The target is a bacterial putative pre-16S rRNA nuclease.

Target sequence: MRILALDYGRKRVGVALTDPLAIIAQPLPFMAMHKEIITDIIGLIQDKQVAKIIVGLPLTMKGTDSEMTQEARDFARSIEQACSVPVVLYDERCTSSSANDALLQGNVSRQKRKQLVDSIAASILLQAYLEEHGS

Starting binder sequence: DDEDEKKEIIELLRELRELIRKLKGPKEEAISTLRYFFALLLDKDGYPALKKLLKLIIRRLKKIIKKEKAQ

In silico complex, binder last:
């Protein structure tokens, strides 16, 4: 079963996808945010025969919702309403933001850094999910 | 420095390759993913994040292989 992870952002969605045995989370190119993005995600789900979707949940340090948290929940609901594949919200606090912090310390172009950060961050999220819930 | 971190990542990639060889079942997508990770060596700004990801993957593969040997 392939598992898809989506790291919601206002401008970009980070994307990672496992192999059919859900062993390794591979980064995929990010998806730029636009009004037809749910349609594009459904197409990816069908094309790769995705069996489960993980949406990162950016809770505050106190474990409560922020504006970004509510946007991620709405994003997950839109996907859930558009397909029959289970959508799981996964707490990003457990995966640490160290990937993002490490990339921000570099002096490379901000656009290139954002693309790489979004792709790798989604993979780290998905790989952490596999460690916690994989068999 | 960057060359030392690159060497560490190469060592992790080689370890990952050996672990993939030990897996039971089809390996084509795991090998394809490994090739993708080698290509990321061209972008030194991603090294800290790539290193973290590789360590997570290696940890999982070691658990799977240990479980497979016990069966």
């Amino acid at each position: 079963m392939r598992i898809l992870a989506l790291d919601y952002g206002r401008k970009r969605v980070g994307v990672a996808l496992t192999d059919p045995l859900a062993i390794i989370a591979q980064p995929l190119p990010f998806m730029a945010m636009h009004k037809e993005i749910i349609t594009d995600i459904i197409g990816l789900i069908q094309d790769k025969q995705v069996a489960k979707i993980i949406v990162g949940l950016p809770l505050t340090m106190k474990g409560t919702d922020s504006e970004m948290t509510q946007e991620a929940r709405d994003f997950a609901r839109s996907i859930e309403q558009a397909c029959s594949v289970p959508v799981v919200l996964y707490d990003e606090r457990c995966t640490s933001s160290s990937a993002n912090d490490a990339l921000l310390q570099g002096n490379v172009s901000r656009q290139k850094r954002k693309q790489l950060v979004d792709s790798i961050a989604a993979s780290i999220l998905l790989q952490a999910y596999l460690e916690e819930h994989g068999s | 420095d960057d060359e030392d971190e690159k060497k560490e990542i190469i060592e992790l990639l080689r370890e990952l390759r050996e672990l993939i060889r030990k897996l039971k079942g089809p390996k084509e997508e795991a090998i394809s993913t490994l090739r993708y990770f080698f290509a990321l060596l061209l972008d030194k700004d991603g090294y800290p994040a790539l290193k973290k990801l590789l360590k997570l993957i290696i940890r999982r593969l070691k658990k799977i292989i240990k479980k497979e040997k016990a069966q």

All structures and effects described here are computed predictions that no experiment has verified.

## Trial 1

Problem: The template, meaning the best design so far, is the starting binder. In its third helix, I57 packs against target I24 and Q127, and K67 hydrogen-bonds to target S135's backbone. What does I57K+K67L do?

Solution: Predicted binding is much weaker, with no reliable placement of the binder. Burying a charge beside target I24 may be costly, though K67L also forfeits a hydrogen bond.

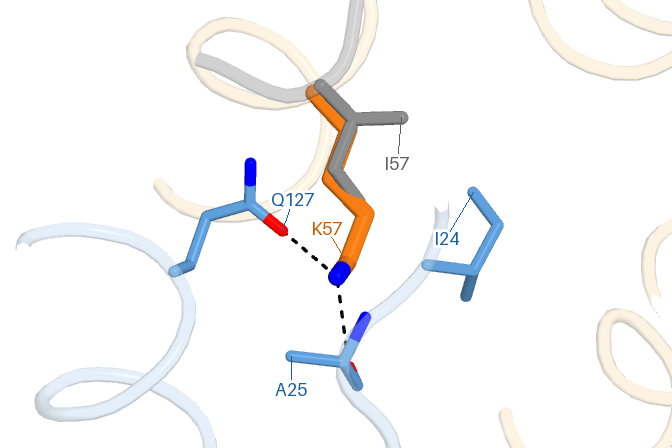
I57K near target I24 and Q127, with the old side chain gray, the new one orange and target residues blue. The close-ups each come from a single predicted structure, whose polar contacts are dashed; only those that persist from model to model count as bonds in the text.

## Trial 2

Problem: Binder K52, also in helix 3, rests against target I124. How does K52H+I57A fare?

Solution: Predicted affinity decreases. H52 meets target S98 and A102 instead, while A57 loses target I24 and only grazes Q127. Alanine is probably too small here, but either mutation could be responsible.

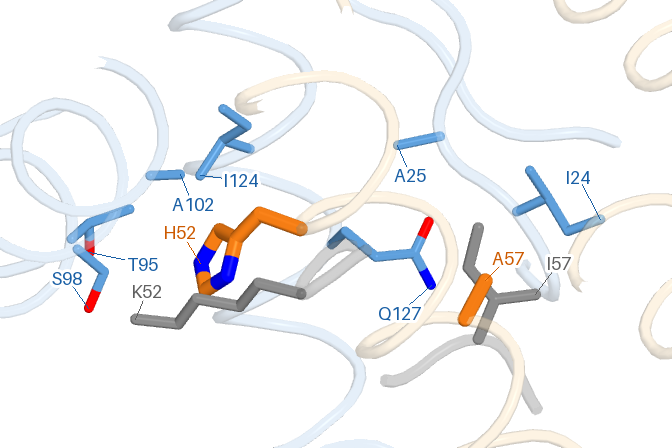
K52H+I57A near target I24, S98, A102, I124 and Q127.

## Trial 3

Problem: In helix 3, binder R59 touches target E131. Binder R60 contacts target I23 and L130 and hydrogen-bonds to the backbones of both and of A22. What follows from R59Y+R60W?

Solution: The variant is expected to be a far weaker binder, and its position is uncertain. Tryptophan likely cannot reproduce arginine's hydrogen bonds to several backbone oxygens.

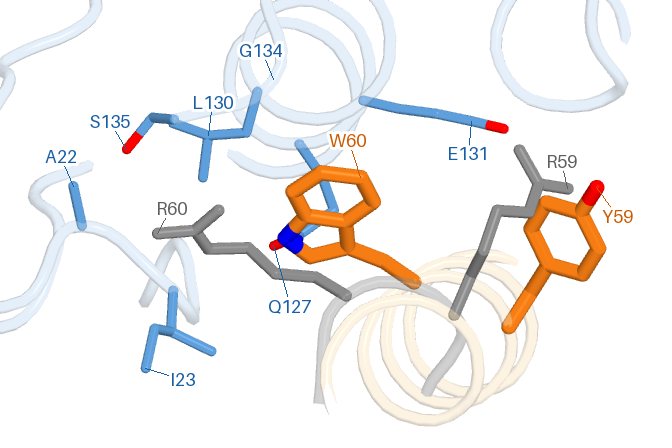
R59Y+R60W near target A22, I23, L130 and E131.

## Trial 4

Problem: In helix 2, binder E29 forms a salt bridge with target R2 and touches D19 and P20. Binder Y36 lies against target P27. What about E29L+Y36F?

Solution: Predicted binding is reduced. F36 still meets target P27, but L29 retains only D19. Leucine seems to surrender the salt bridge for little in return.

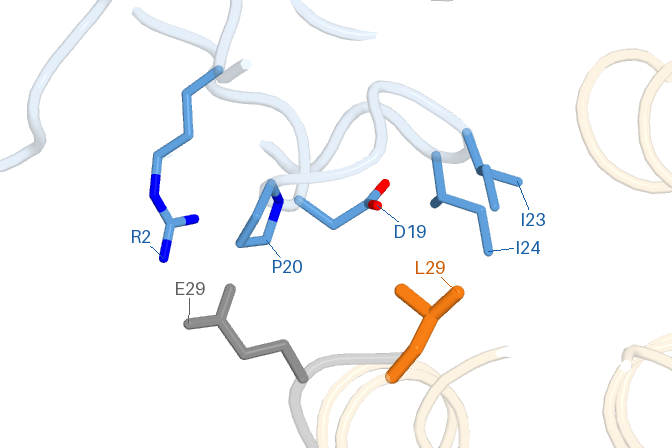
E29L near target R2, D19 and P20.

## Trial 5

Problem: Binder D43, in the loop after helix 2, touches target L116. What happens when E29R+D43E lengthens it and reverses the charge facing target R2?

Solution: Predicted affinity decreases sharply, leaving no dependable model of the complex. Repulsion between binder R29 and target R2 is a plausible cause.

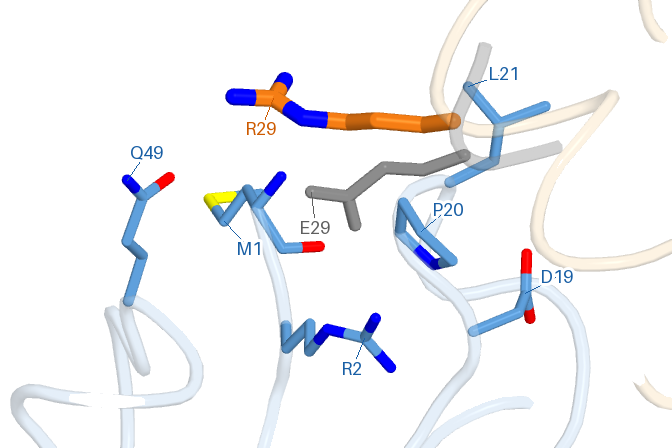
E29R near target R2, D19 and P20.

## Trial 6

Problem: Binder T33, in helix 2, hydrogen-bonds to target Q26. Binder L53, in helix 3, nestles against target S123, I124 and Q127. What is the effect of T33D+L53R?

Solution: The pair is predicted to impair binding severely, and the binder cannot be placed with confidence. Both mutations put charges into neutral contacts, where shedding water is probably expensive.

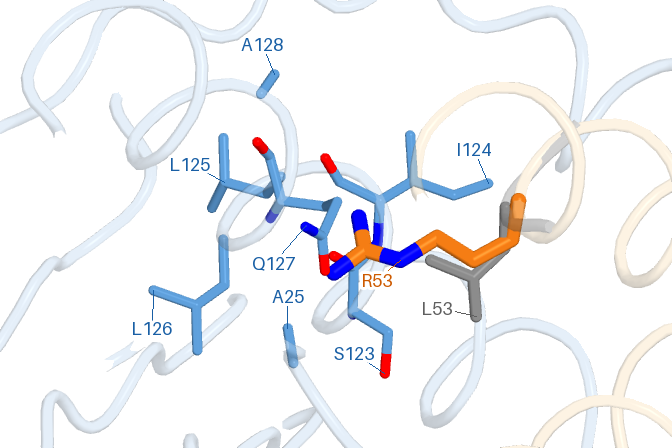
L53R near target S123, I124 and Q127, with the variant overlaid on the template's pose.

## Trial 7

Problem: Binder D45, early in helix 3, touches target V108, and binder R59 touches target E131. How does D45P+R59Y compare?

Solution: Predicted binding is essentially unchanged, and the template stays. P45 brushes target V108, K112 and L116, while Y59 keeps the E131 contact. Neither original charge appears essential.

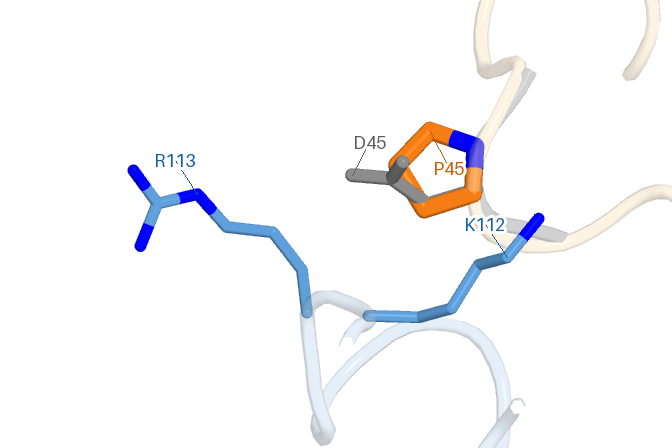
D45P near target K112 and R113, with the old binder overlaid on the new pose.

## Trial 8

Problem: R59Y+R60K again alters the contact with target E131, and puts another positive residue by the backbone of target A22, I23 and L130. What results?

Solution: Predicted binding is far weaker, with no trustworthy pose. Since trial 7 tolerates R59Y, suspicion falls on R60K. Lysine keeps the charge but lacks arginine's broad, flat array of hydrogen-bond donors.

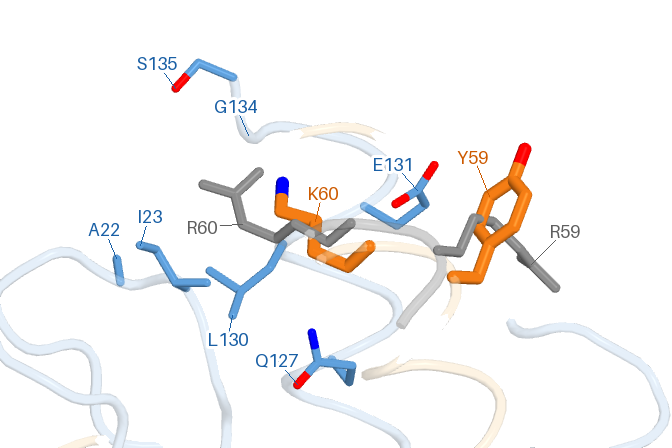
R59Y+R60K near target A22, I23, L130 and E131.

## Trial 9

Problem: Binder A39, in helix 2, has no lasting target contact, while A49, early in helix 3, packs against target I120. What does A39K+A49P do?

Solution: Predicted affinity increases, and this becomes the template. P49 still meets target I120, K39 stays off the interface, and binder D45 leaves target V108. The contacts do not explain the gain, though proline may fit I120 more snugly or stiffen the binder locally.

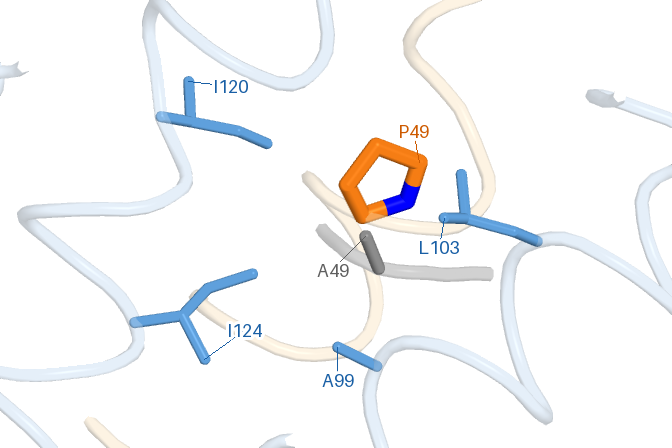
A49P near target L103, I120 and I124.

## Trial 10

Problem: Binder L42, in helix 2, makes no consistent target contact, and K52 touches target I124. How does L42D+K52V fare?

Solution: Predicted binding is improved, and both mutations carry forward. V52 packs against target A99 and A102 as well as I124, while D42 remains off the interface. Compact, nonpolar valine likely suits this hydrophobic patch better than lysine or histidine.

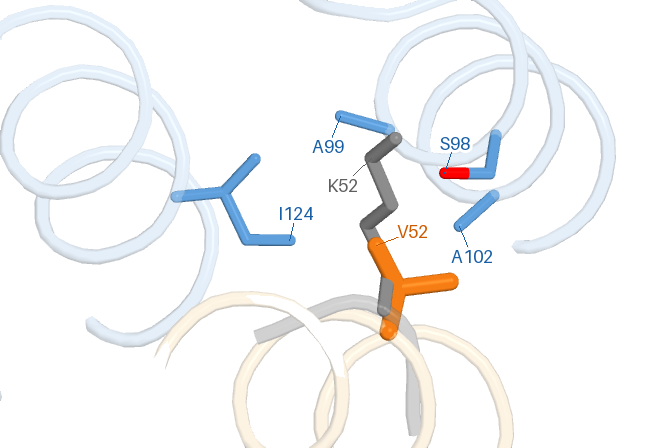
K52V near target A99, A102 and I124.

## Trial 11

Problem: Binder E29 still pairs with target R2, and binder R60 hydrogen-bonds to the target backbone at A22 and I23. What comes of E29Y+R60K?

Solution: Predicted binding is weaker. Y29 trades the salt bridge for a hydrogen bond to target L17's backbone and packing against T18, D19 and Q26. K60 bonds to target G134's backbone instead of arginine's partners, a loss that may outweigh anything tyrosine adds.

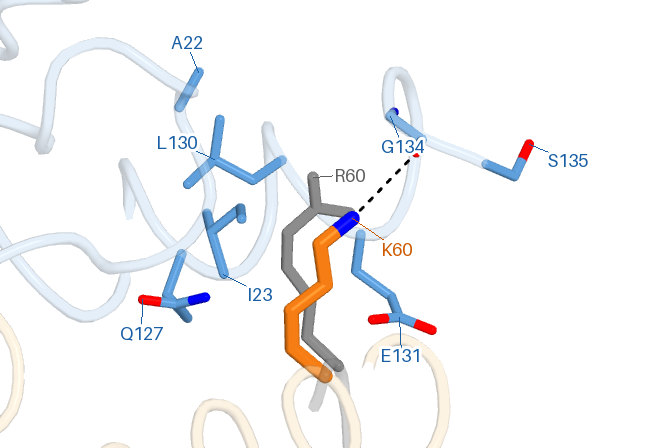
R60K near target A22, I23 and G134.

## Trial 12

Problem: Binder D45 now forms a salt bridge with target K114, while nearby binder P48 has no regular contact. What about D45V+P48E?

Solution: Predicted affinity decreases greatly. V45 meets target I120, and E48 only skims Q105 and G106. Losing the salt bridge or proline's rigidity may matter, although trial 7 tolerates replacing D45 in an earlier template.

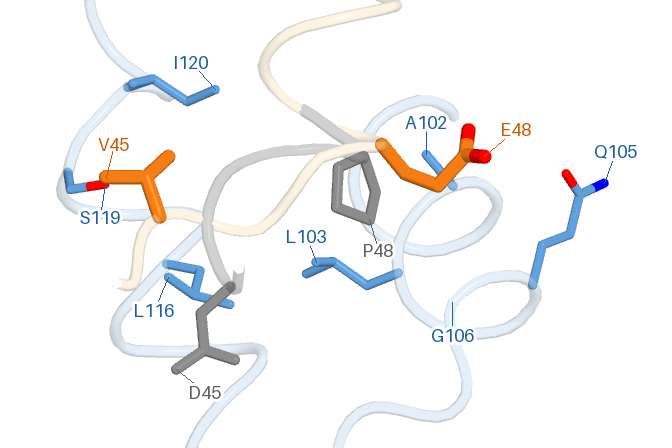
D45V+P48E near target Q105, G106 and I120, with the old binder overlaid on the new pose.

## Trial 13

Problem: Binder R60 and K67 hydrogen-bond to the target backbone, at A22 and I23 and at S135 respectively. What does R60Y+K67P do?

Solution: This is expected to be a much weaker binder. Y60 touches target I23 without those bonds, and P67 loses contact. Binder L61 leaves target I23 and I24, and binder K63 loses its salt bridge to target E131. Arginine is probably missed again, and proline may distort the helix.

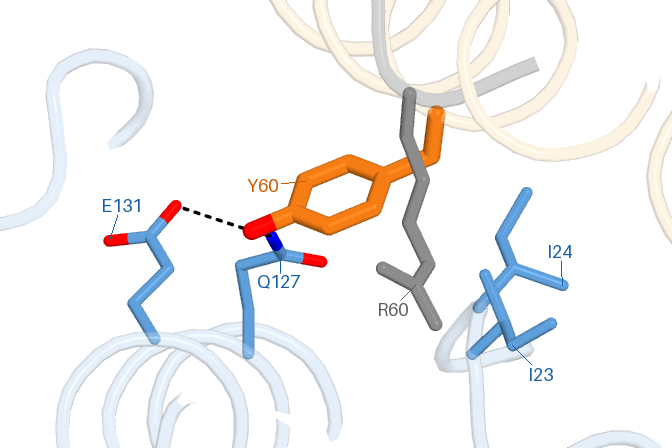
R60Y near target I23 and I24, with the old binder overlaid on the new pose.

## Trial 14

Problem: Binder E29 contacts target R2, D19 and P20, and binder I64, late in helix 3, touches target I23. What follows from E29W+I64V?

Solution: Predicted binding is stronger, giving a new template. W29 spreads over target L17, T18, D19, I24 and Q26 and hydrogen-bonds to I24's backbone. V64 keeps target I23. Binder P26 gains target D19 and I23, and binder S32 bonds to target Q26, though binder R60 and L61 shed some contacts. The broad indole ring likely more than repays the lost salt bridge.

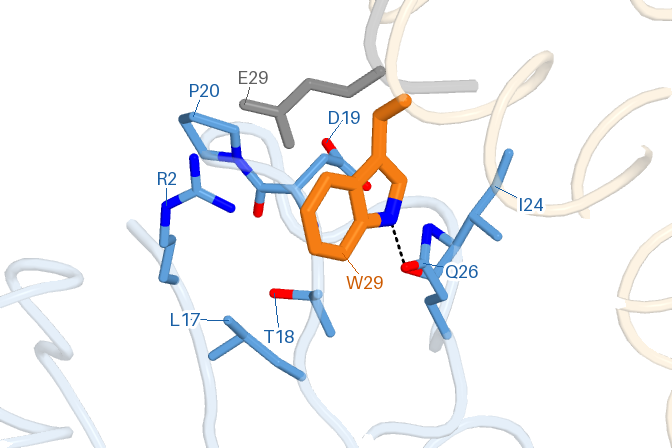
E29W near target L17, T18, D19, I24 and Q26.

## Trial 15

Problem: Binder T33 touches target I24 and hydrogen-bonds to Q26, while binder P49 meets target I120. How does T33A+P49A compare?

Solution: Predicted binding is reduced. A49 retains target I120, but A33 loses I24, and both binder positions 32 and 33 stop hydrogen-bonding to target Q26. Threonine's hydroxyl probably matters, and so may the proline from trial 9.

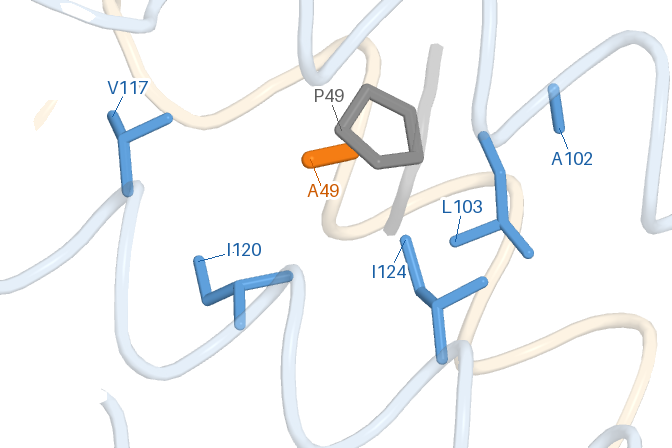
P49A near target A102, I120 and I124.

## Trial 16

Problem: Binder Y36 rests on target P27, and binder L53 on target S123, I124 and Q127. What is the effect of Y36F+L53E?

Solution: Predicted affinity decreases. F36 keeps target P27, though binder F37 loses it. E53 hydrogen-bonds to target S123 and I124's backbone but leaves Q127. These bonds may not repay burying a charge. Y36F, also present in trial 4, could contribute.

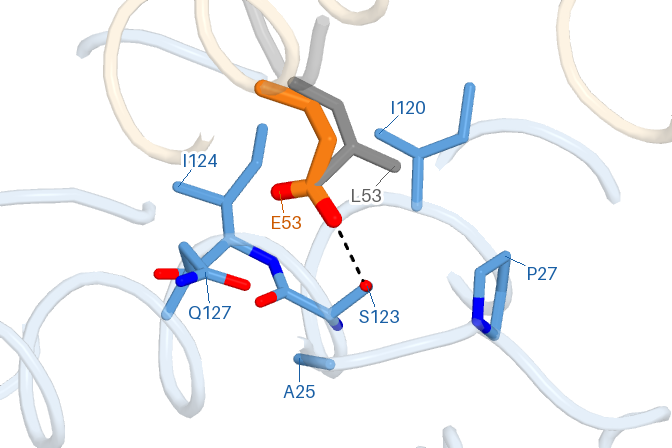
L53E near target S123, I124 and Q127.

## Trial 17

Problem: In helix 3, binder L61 packs against target I24, and K67 only brushes target S135. What does L61F+K67A do?

Solution: The change is predicted to impair binding. F61 reaches target I23 as well as I24, and A67 loses contact. Binder P26 leaves target D19 and I23, and binder W29 leaves target L17, suggesting that the larger ring nudges its neighbors away.

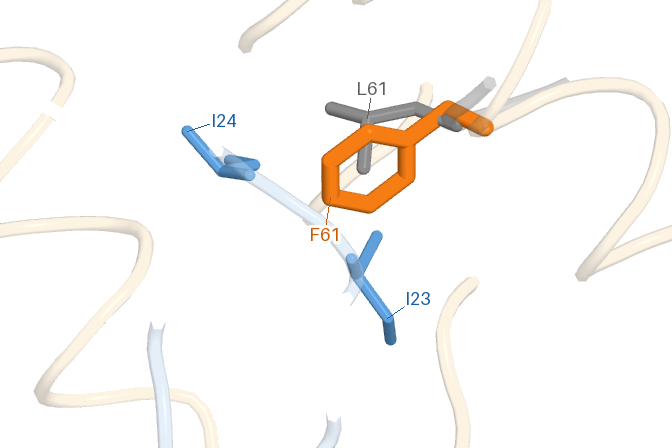
L61F near target I23 and I24.

## What the target favors

The best design comes from trial 14 and carries E29W+A39K+L42D+A49P+K52V+I64V. It is expected to be a much stronger binder than the start, and its interface is modelled with confidence.

Final binder sequence: DDEDEKKEIIELLRELRELIRKLKGPKEWAISTLRYFFKLLDDKDGYPPLKVLLKLIIRRLKKVIKKEKAQ

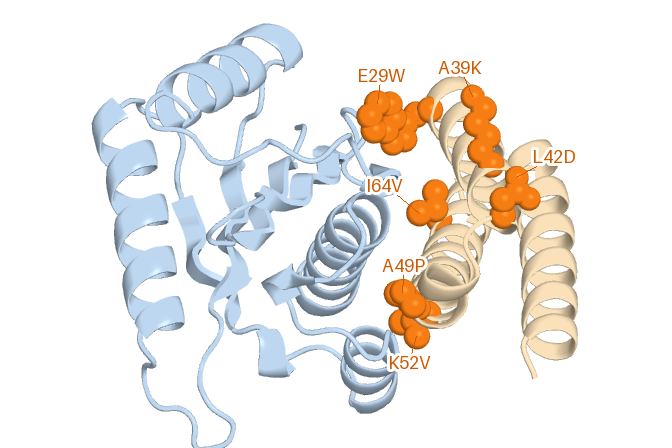
The final complex, with the target pale blue, the binder pale orange and side chains that differ from the start as orange spheres.

Because mutations come in pairs, individual preferences are inferences. Along binder helix 2, the predictions favor tryptophan at 29 across the target's L17 to Q26 region, hydroxyls at 32 and 33 for target Q26, and aromatic rings at 36 and 37 against target P27.

Along binder helix 3, they favor proline at 49 against target I120, valine at 52 by target A99, A102 and I124, and aliphatic residues at 53, 57, 61 and 64 against target I124, Q127, I24 and I23. Arginine at 60 anchors the target backbone at A22, and binder K63 pairs with target E131.

The predictions disfavor replacing binder R60, even with lysine, placing charges at 33, 53 or 57, shrinking 33 or 57 to alanine, enlarging 61, and putting arginine at 29 opposite target R2.